Design review of a minibinder against a plasmid stabilization protein

The binder covered an acidic stretch of helix on its target, a plasmid stabilization protein from Pseudomonadota, together with the following loop and part of the next helix. Aromatic and small nonpolar side chains lay among the carboxylates of this surface.

Target sequence: MDLYFSPVAQLELDEAFAYLEDEETGLGYRFTADVDEALRRIQIYPQAWHPLGCNLRRCHLKHFRYGVIYRIHGGHAEVIAIAHDSRRLGYWRDRLDAK

Starting binder, 84 residues: QPPRSGFGAYQRLKNRLMSKEKRDKLDKAFAEGKDVELIRDLLKELLELAEKEDSEEARIAVAFLEGIIEIYERKVRREEEAAQ

Backbone model:
Amino acid sequence: MDLYFSPVAQLELDEAFAYLEDEETGLGYRFTADVDEALRRIQIYPQAWHPLGCNLRRCHLKHFRYGVIYRIHGGHAEVIAIAHDSRRLGYWRDRLDAK
Amino acid sequence: QPPRSGFGAYQRLKNRLMSKEKRDKLDKAFAEGKDVELIRDLLKELLELAEKEDSEEARIAVAFLEGIIEIYERKVRREEEAAQ
Repeated sequence: MDLYFSPVAQLELDEAFAYLEDEETGLGYRFTADVDEALRRIQIYPQAWHPLGCNLRRCHLKHFRYGVIYRIHGGHAEVIAIAHDSRRLGYWRDRLDAK
Repeated sequence: QPPRSGFGAYQRLKNRLMSKEKRDKLDKAFAEGKDVELIRDLLKELLELAEKEDSEEARIAVAFLEGIIEIYERKVRREEEAAQ
């Protein structure tokens, strides 16, 4: 299944990369590799991951406390958020209304 | 067509503008989490190449690169201070 990021989710990926890389050299790079693996799992098995309601699902990273929040729409997977576990549950819901 | 993130723009410019040898060195240094001076220098080299290009992708990549380079300048300074 084809997959793409919403603009805000792309900003979150960039912010997480920079934060993690600042914390430890190479950590942001390992984070993006873990994200890529999660995206691959979503693309192969788009309906396998934890349902959140409202046609949303979460695929958790294996080595980082982040989840990929996505929806299946028109035969495509759209990433809505790259959400750290400490963030308020559902903080990304406003993104659906804003487009 | 995915929207352009800073990391995505950086990756596409790196693949387009850097030699394979330098891309491989940069990717390896990031993956290993070592040689902060090499990473900084290669990122600065890519920044110079990106600044010559007049495109939206290059502008996005420049902004991203400037932020990451600043992080690496701090890392290099910390290593130099620790070696004293």

At the start, the binder's N-terminal loop lay against target F5 and Q10, and the beginning of helix 1 made backbone hydrogen bonds to target D14. Binder F7, F64 and I68 gathered around target F17, while the later turns of helix 4 met target E21, D22 and T25. Below, target residues are always labelled as such, and all others belong to the binder. Every structure and outcome here was predicted by computation, and none was measured in an experiment.

Round 1. The change K75→R replaced a helix 4 lysine that hydrogen-bonded to target T25 and to the backbone of target E21 and D22. Predicted binding was weaker, and the starting design remained the baseline. The variant could not be placed reliably on the target. Lysine's compact ammonium group may have suited this cluster of oxygens better than arginine's broad, flat tip.

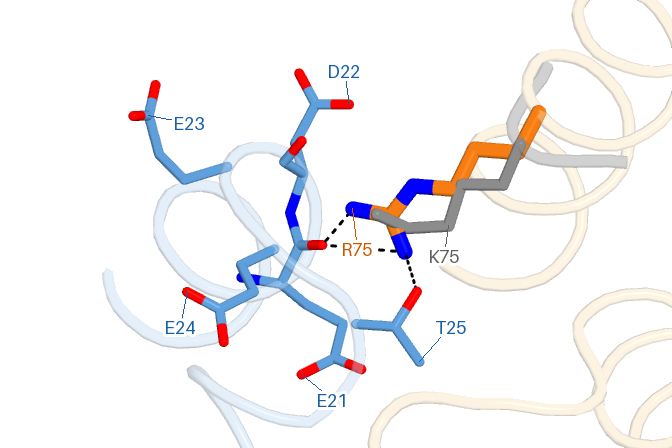
K75→R beside target E21, D22 and T25, with the old side chain in gray, the new one in orange and target residues in blue. Only one of the repeated predictions is pictured each time, with dashes for its possible hydrogen bonds; the discussion ignores those that don't recur across predictions.

Round 2. S5→R and I71→H were made together. In the N-terminal loop, S5 had rested on target Q10 and formed a backbone hydrogen bond to it, while I71 in helix 4 had touched target A18 and D22. Predicted binding was essentially unchanged, so neither was kept. R5 reached target L39 and hydrogen-bonded to target Q43, and H71 lay against target F17, A18 and E21. Helix 1 gained contacts around target Y29, but Y72 stopped packing against target T25, so gains and losses may have cancelled.

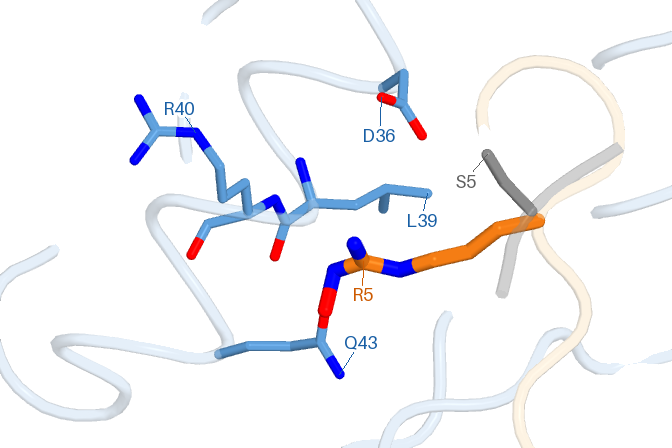
S5→R near target L39 and Q43, with the old binder laid onto the new pose.

Round 3. P2→N altered a loop proline that only grazed target Y4. The result was stronger predicted binding, and this design became the baseline. N2 settled against target F5, on a strand. Removing proline's ring probably freed the loop to fit that edge of the site.

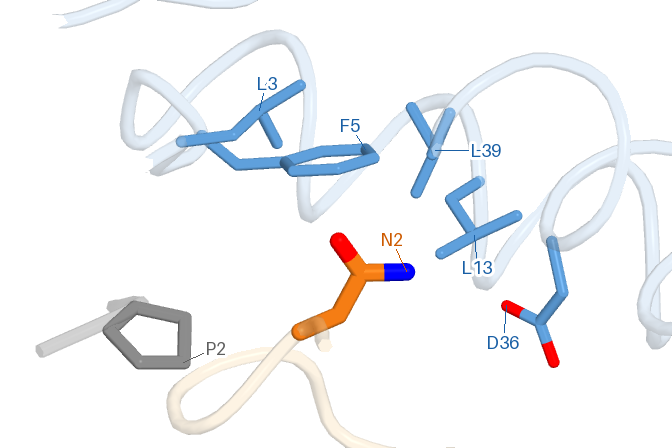
P2→N near target L3 and F5, with the old binder superimposed on the new pose.

Round 4. In helix 4, R74→W exchanged an arginine that formed a salt bridge with target D22. Predicted binding became much weaker, and the change was dropped. No dependable complex emerged, plausibly because a bulky, neutral ring could not replace the charge pairing with that carboxylate.

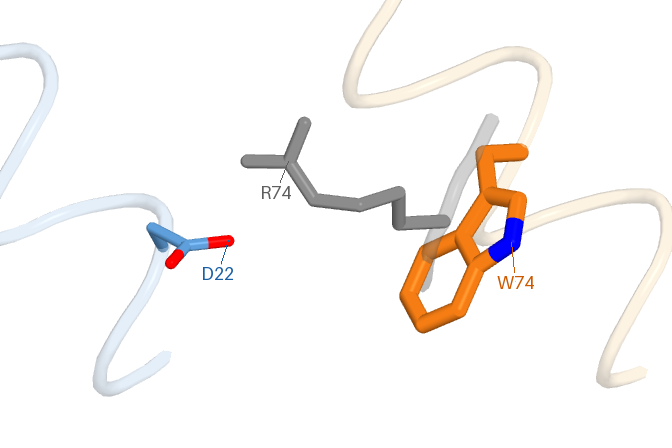
R74→W beside target D22.

Round 5. One turn farther along helix 4, R78→P replaced another salt-bridge partner of target D22. The variant was predicted to bind more weakly than the baseline and was set aside. P78 had no lasting contact with the target. The missing charge was a likely cause, and proline, which lacks a backbone NH, may also have disturbed the helix.

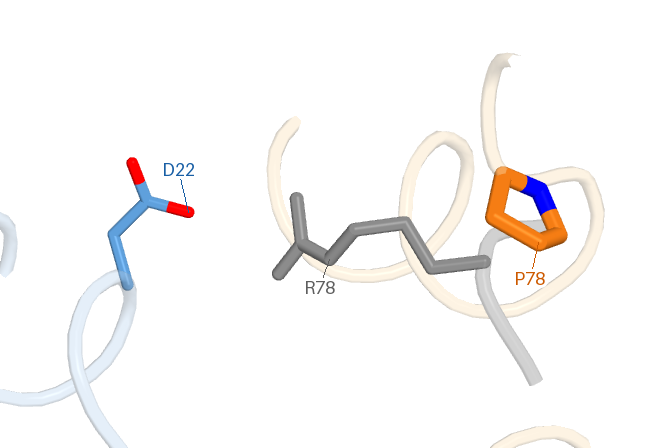
R78→P beside target D22.

Round 6. Q1→L and S5→D both fell in the N-terminal loop, where Q1 brushed target L3 and Q43 and S5 lay on target Q10. Predicted binding was far weaker, leaving the baseline as it was. The binder's position became uncertain. An aspartate near target D14 could have been repelled, although its effect was not separated from that of the leucine.

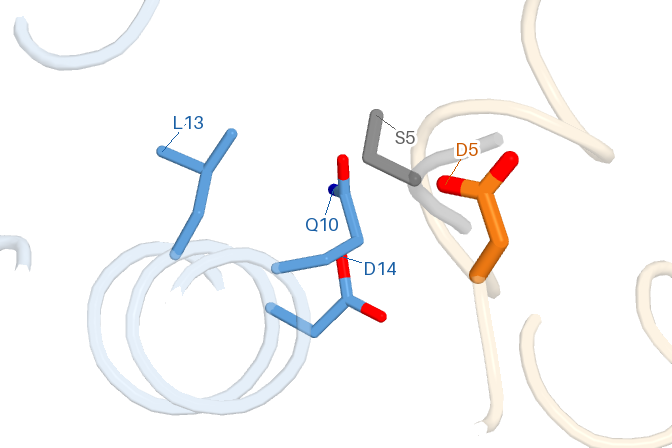
S5→D with target Q10, L13 and D14.

Round 7. Y72→E was paired with K75→R in helix 4. Y72 had hydrogen-bonded to target E21 and leaned on target E21 and T25, next to the lysine's bonds to target E21, D22 and T25. The pair weakened predicted binding and was discarded. R75 preserved those bonds and also touched target E24, but E72 put a negative charge close to target E21. Elsewhere, F7 lost its backbone bond to target D14, and I68 left target A18. Repulsion probably contributed, though K75→R had already been unfavorable alone.

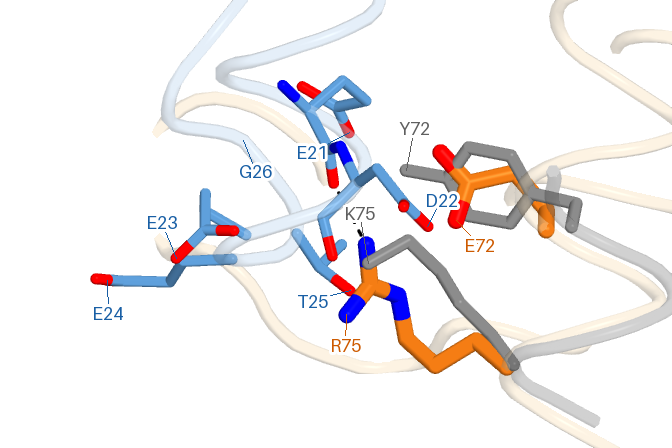
Y72→E and K75→R with target E21, D22, E24 and T25.

Round 8. F64→L and K75→M changed two parts of helix 4: the ring lying against target D14 and F17, and the lysine bonded to target E21, D22 and T25. Much weaker predicted binding followed, and the baseline stood. The modelling found no trustworthy arrangement of the two proteins. Leucine offers less surface than phenylalanine and methionine cannot donate lysine's hydrogen bonds, so either could have been responsible.

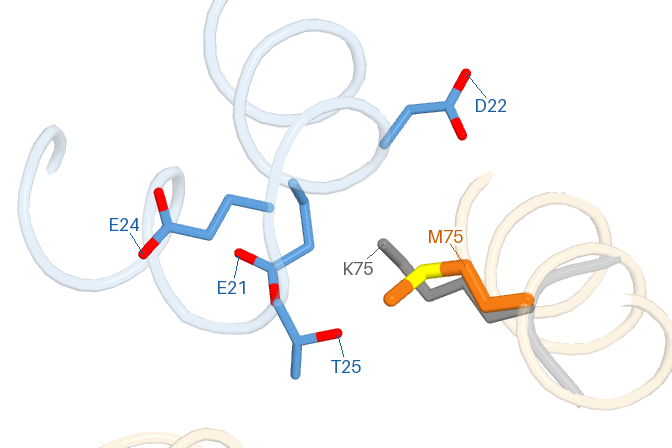
K75→M near target E21, D22 and T25, with the variant laid onto the earlier pose.

Round 9. F30→N replaced a helix 2 ring that contacted target E21 and Y29, and G33→D replaced a loop glycine that skimmed target T25 and G26. Binding was predicted to be far weaker, and both were dropped. The variant had no well-defined position on the target. Lost aromatic packing and added negative charge near an acidic surface were both plausible causes.

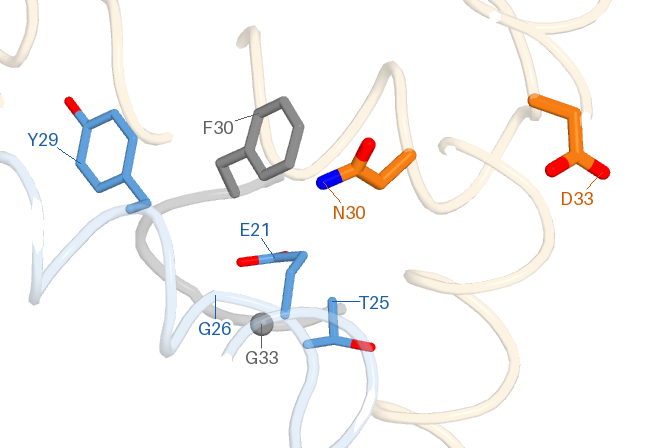
F30→N and G33→D near target E21, T25, G26 and Y29, overlaid on the earlier pose.

Round 10. A31→G, at a helix 2 alanine in marginal contact with target R30, accompanied F64→L, at the ring on target D14 and F17. This combination made predicted binding much weaker and was not retained. No reliable placement was found. The result shared with round 8 cast suspicion on L64, although glycine could also have loosened helix 2.

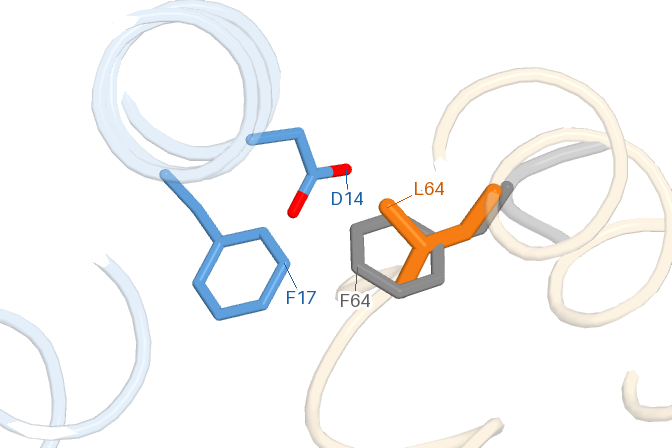
F64→L beside target D14 and F17, with the variant set on the earlier pose.

Round 11. P3→Y changed a loop proline that had no persistent target contact in the baseline, and I71→V shortened the helix 4 residue touching target A18 and D22. Predicted binding grew stronger, and both changes joined N2 in the baseline. Y3 nestled against target F5, L13 and L39 and hydrogen-bonded to target D36, while V71 touched only target D22. Y10 gained packing and a hydrogen bond with target Y29, and Y72 lost its packing against target E21. Tyrosine's match to a nonpolar patch with an acidic rim seemed the likelier source of the gain, but neither change was tried alone.

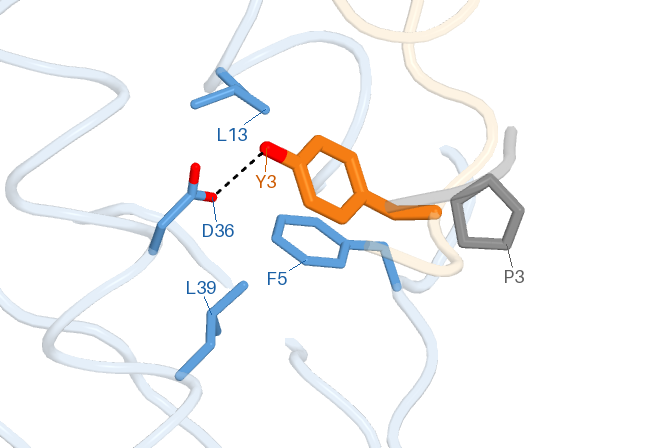
P3→Y among target F5, L13, D36 and L39.

Round 12. S5→D and G6→P sat where the loop entered helix 1. S5 had touched target Q10, and the backbone of G6 had hydrogen-bonded to target D14. Predicted binding was much weaker, so neither went forward. D5 formed a salt bridge with target R40 but lay near the like charge of target D36, and P6 made no stable contact. The binder shifted, pairing its N-terminal backbone with target L3 and F5, while F7 lost target D14 and F17 and F30 lost target E21. Proline's inability to donate a backbone hydrogen bond may have helped dislodge helix 1.

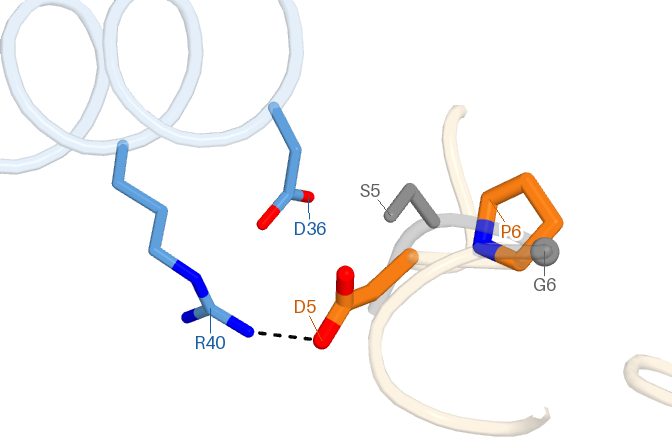
S5→D and G6→P with target D36 and R40, the old binder laid onto the new pose.

Round 13. I68→L swapped the helix 4 isoleucine on target F17 and A18 for its isomer. Weaker predicted binding meant that isoleucine stayed. L68 still reached target F17 but touched target E21 in place of target A18. Moving the side chain's branch point apparently traded a snug nonpolar contact for a less suitable one.

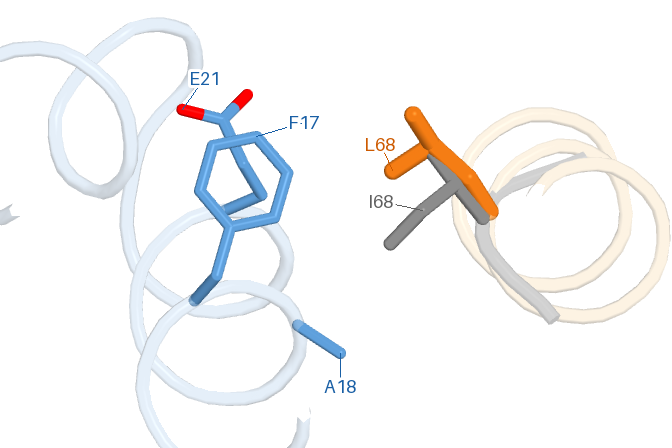
I68→L with target F17, A18 and E21.

Round 14. F64→N and R78→Y, both in helix 4, replaced the ring against target D14 and F17 and an arginine paired with target D22. The baseline was retained because predicted binding was far weaker. The complex could not be modelled with confidence. Small, polar asparagine was probably a poor partner for target F17, and tyrosine could not supply the salt bridge.

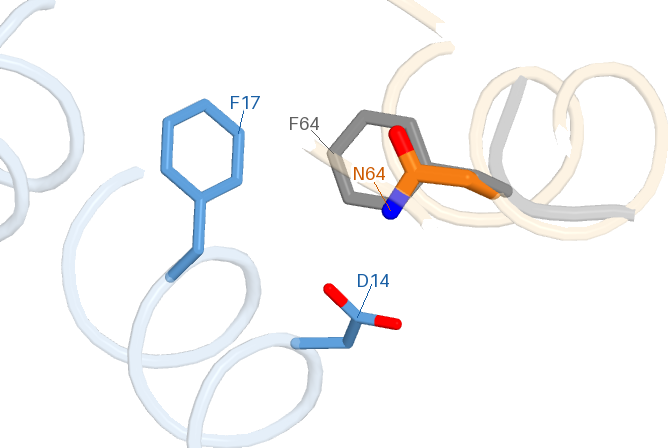
F64→N beside target D14 and F17, with the variant overlaid on the earlier pose.

Round 15. A29→I in helix 2 and G33→D in the following loop altered two residues that only brushed target T25. Together they gave much weaker predicted binding and were rejected. Neither new side chain held a target contact. I68 moved from target A18 to target E21, and Y72 regained packing against target E21. These modest shifts did not explain so large a loss, though the loop may have needed glycine's flexibility or tolerated negative charge poorly.

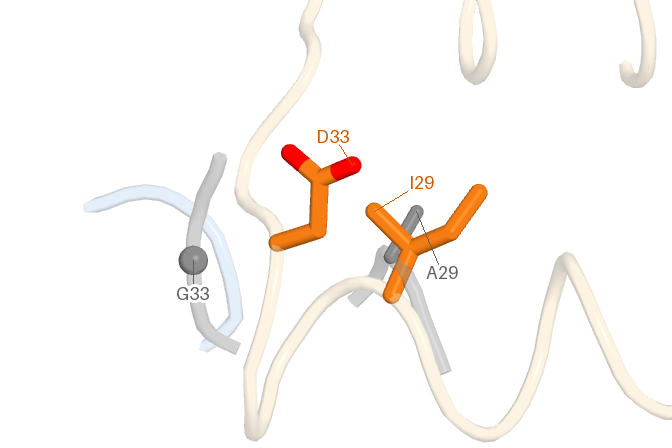
A29→I and G33→D, with the old binder laid onto the new pose and no target residue near enough to be drawn.

Round 16. K14→L, at a helix 1 lysine that lightly touched target Y29, was combined with F64→N, at the ring covering target D14 and F17. Predicted binding proved far weaker, and the baseline did not change. No convincing bound arrangement was found, as with every variant lacking F64. That pattern suggested a need for the ring, although a second change was always present.

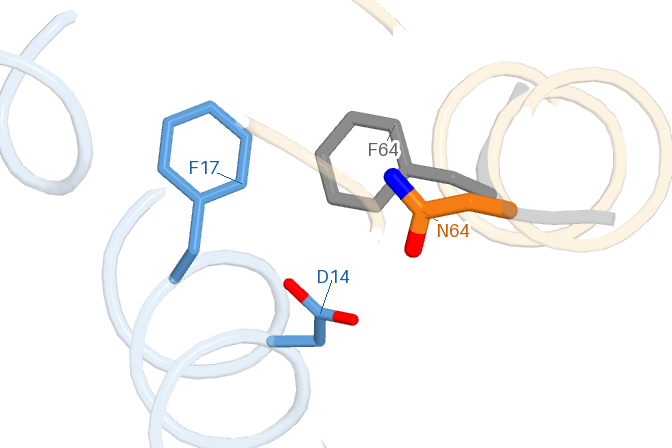
F64→N with target D14 and F17, shown on the earlier design's pose.

Round 17. A9→R in helix 1 and G67→R in helix 4 placed arginines at positions with no consistent target contact. Binding was predicted to be stronger, and both entered the baseline. R67 lay against target A18, while R9 still had no steady partner. Y3 also reached target V35, and Y72 gained a hydrogen bond to target T25. Neither arginine formed a salt bridge with the target, so extra packing and general attraction to the acidic surface were possible reasons, with each change's share unknown.

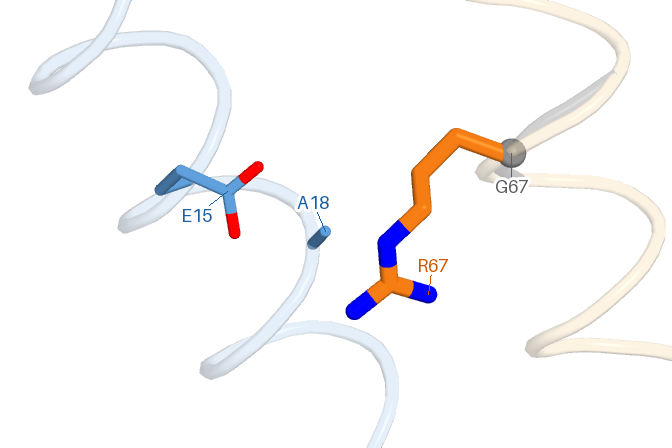
G67→R near target E15 and A18.

Round 18. G6→K and Y10→L both lay in helix 1, where G6 bonded through its backbone to target D14 and Y10 both packed and hydrogen-bonded with target Y29. Predicted binding came out much weaker, and the pair was dropped. The binder found no clear position on the target. Lysine may have crowded the start of the helix, while leucine lacked tyrosine's ring and hydroxyl.

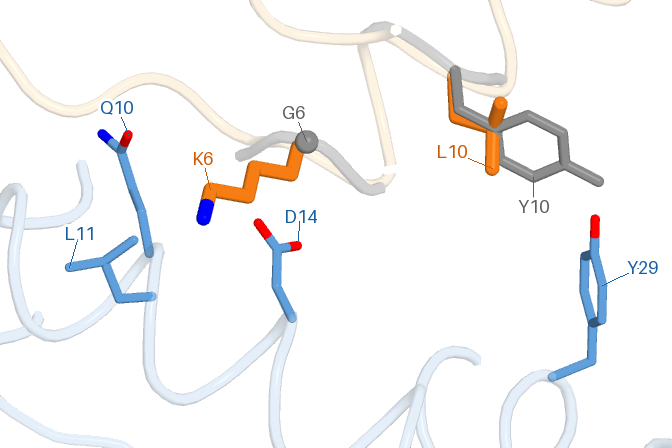
G6→K and Y10→L near target Q10, D14 and Y29, with the variant laid onto the earlier pose.

Round 19. G6→Y alone replaced the glycine whose backbone bonded to target D14. It left predicted binding far weaker and was not adopted. Y6 rested on target Q10 and D14, but the backbone bond was gone, and Y3 lost its packing against target F5, L13 and V35. A large side chain here probably prevented the close approach that glycine allowed, displacing the neighboring loop as well.

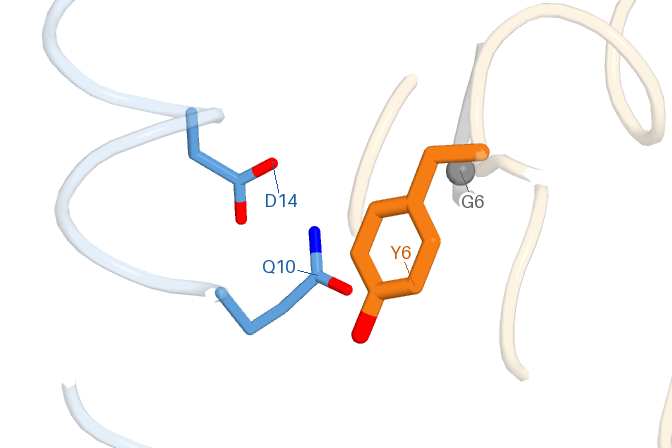
G6→Y beside target Q10 and D14, with the old binder superimposed on the new pose.

The best design was the baseline from round 17, carrying P2→N, P3→Y, A9→R, G67→R and I71→V. Its predicted binding was much stronger than that of the starting design, and its interface was modelled with confidence.

Final binder sequence: QNYRSGFGRYQRLKNRLMSKEKRDKLDKAFAEGKDVELIRDLLKELLELAEKEDSEEARIAVAFLERIIEVYERKVRREEEAAQ

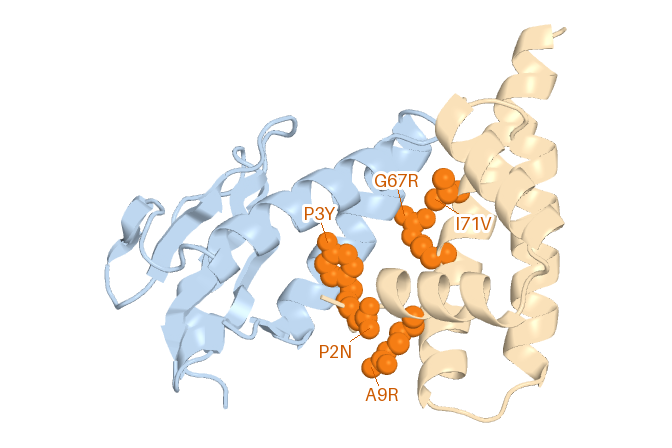
The whole final complex, with the target in pale blue, the binder in pale orange and side chains that differ from the start as orange spheres.

At the center of the site, the predictions favored glycine at binder position 6, with the backbone of G6 and F7 hydrogen-bonded to target D14. They also favored nonpolar cover for target F17, supplied by aromatic F7 and F64 and by I68, where even leucine did less well. Y10 and F30 provided rings against target Y29. On one flank, Y3 covered target F5, L13, V35 and L39 while bonding to target D36. The evidence for the rings at positions 3, 10, 30 and 64 came from paired changes, and F7 was never varied.

On the other flank, around target E21, D22 and T25, the predictions favored positive charges and hydrogen-bond donors: arginine at 74 and 78, lysine at 75 and, less certainly, tyrosine at 72. Asparagine was preferred to proline at 2, position 71 accepted different side chains, and arginines at 9 and 67 helped as a pair. The changes to avoid, on these predictions, were bulk or proline at position 6, smaller replacements for the interface rings, and removal of the arginines facing target D22. Added acidic residues also looked unfavorable, since every variant with one had weaker predicted binding, although each carried another change too.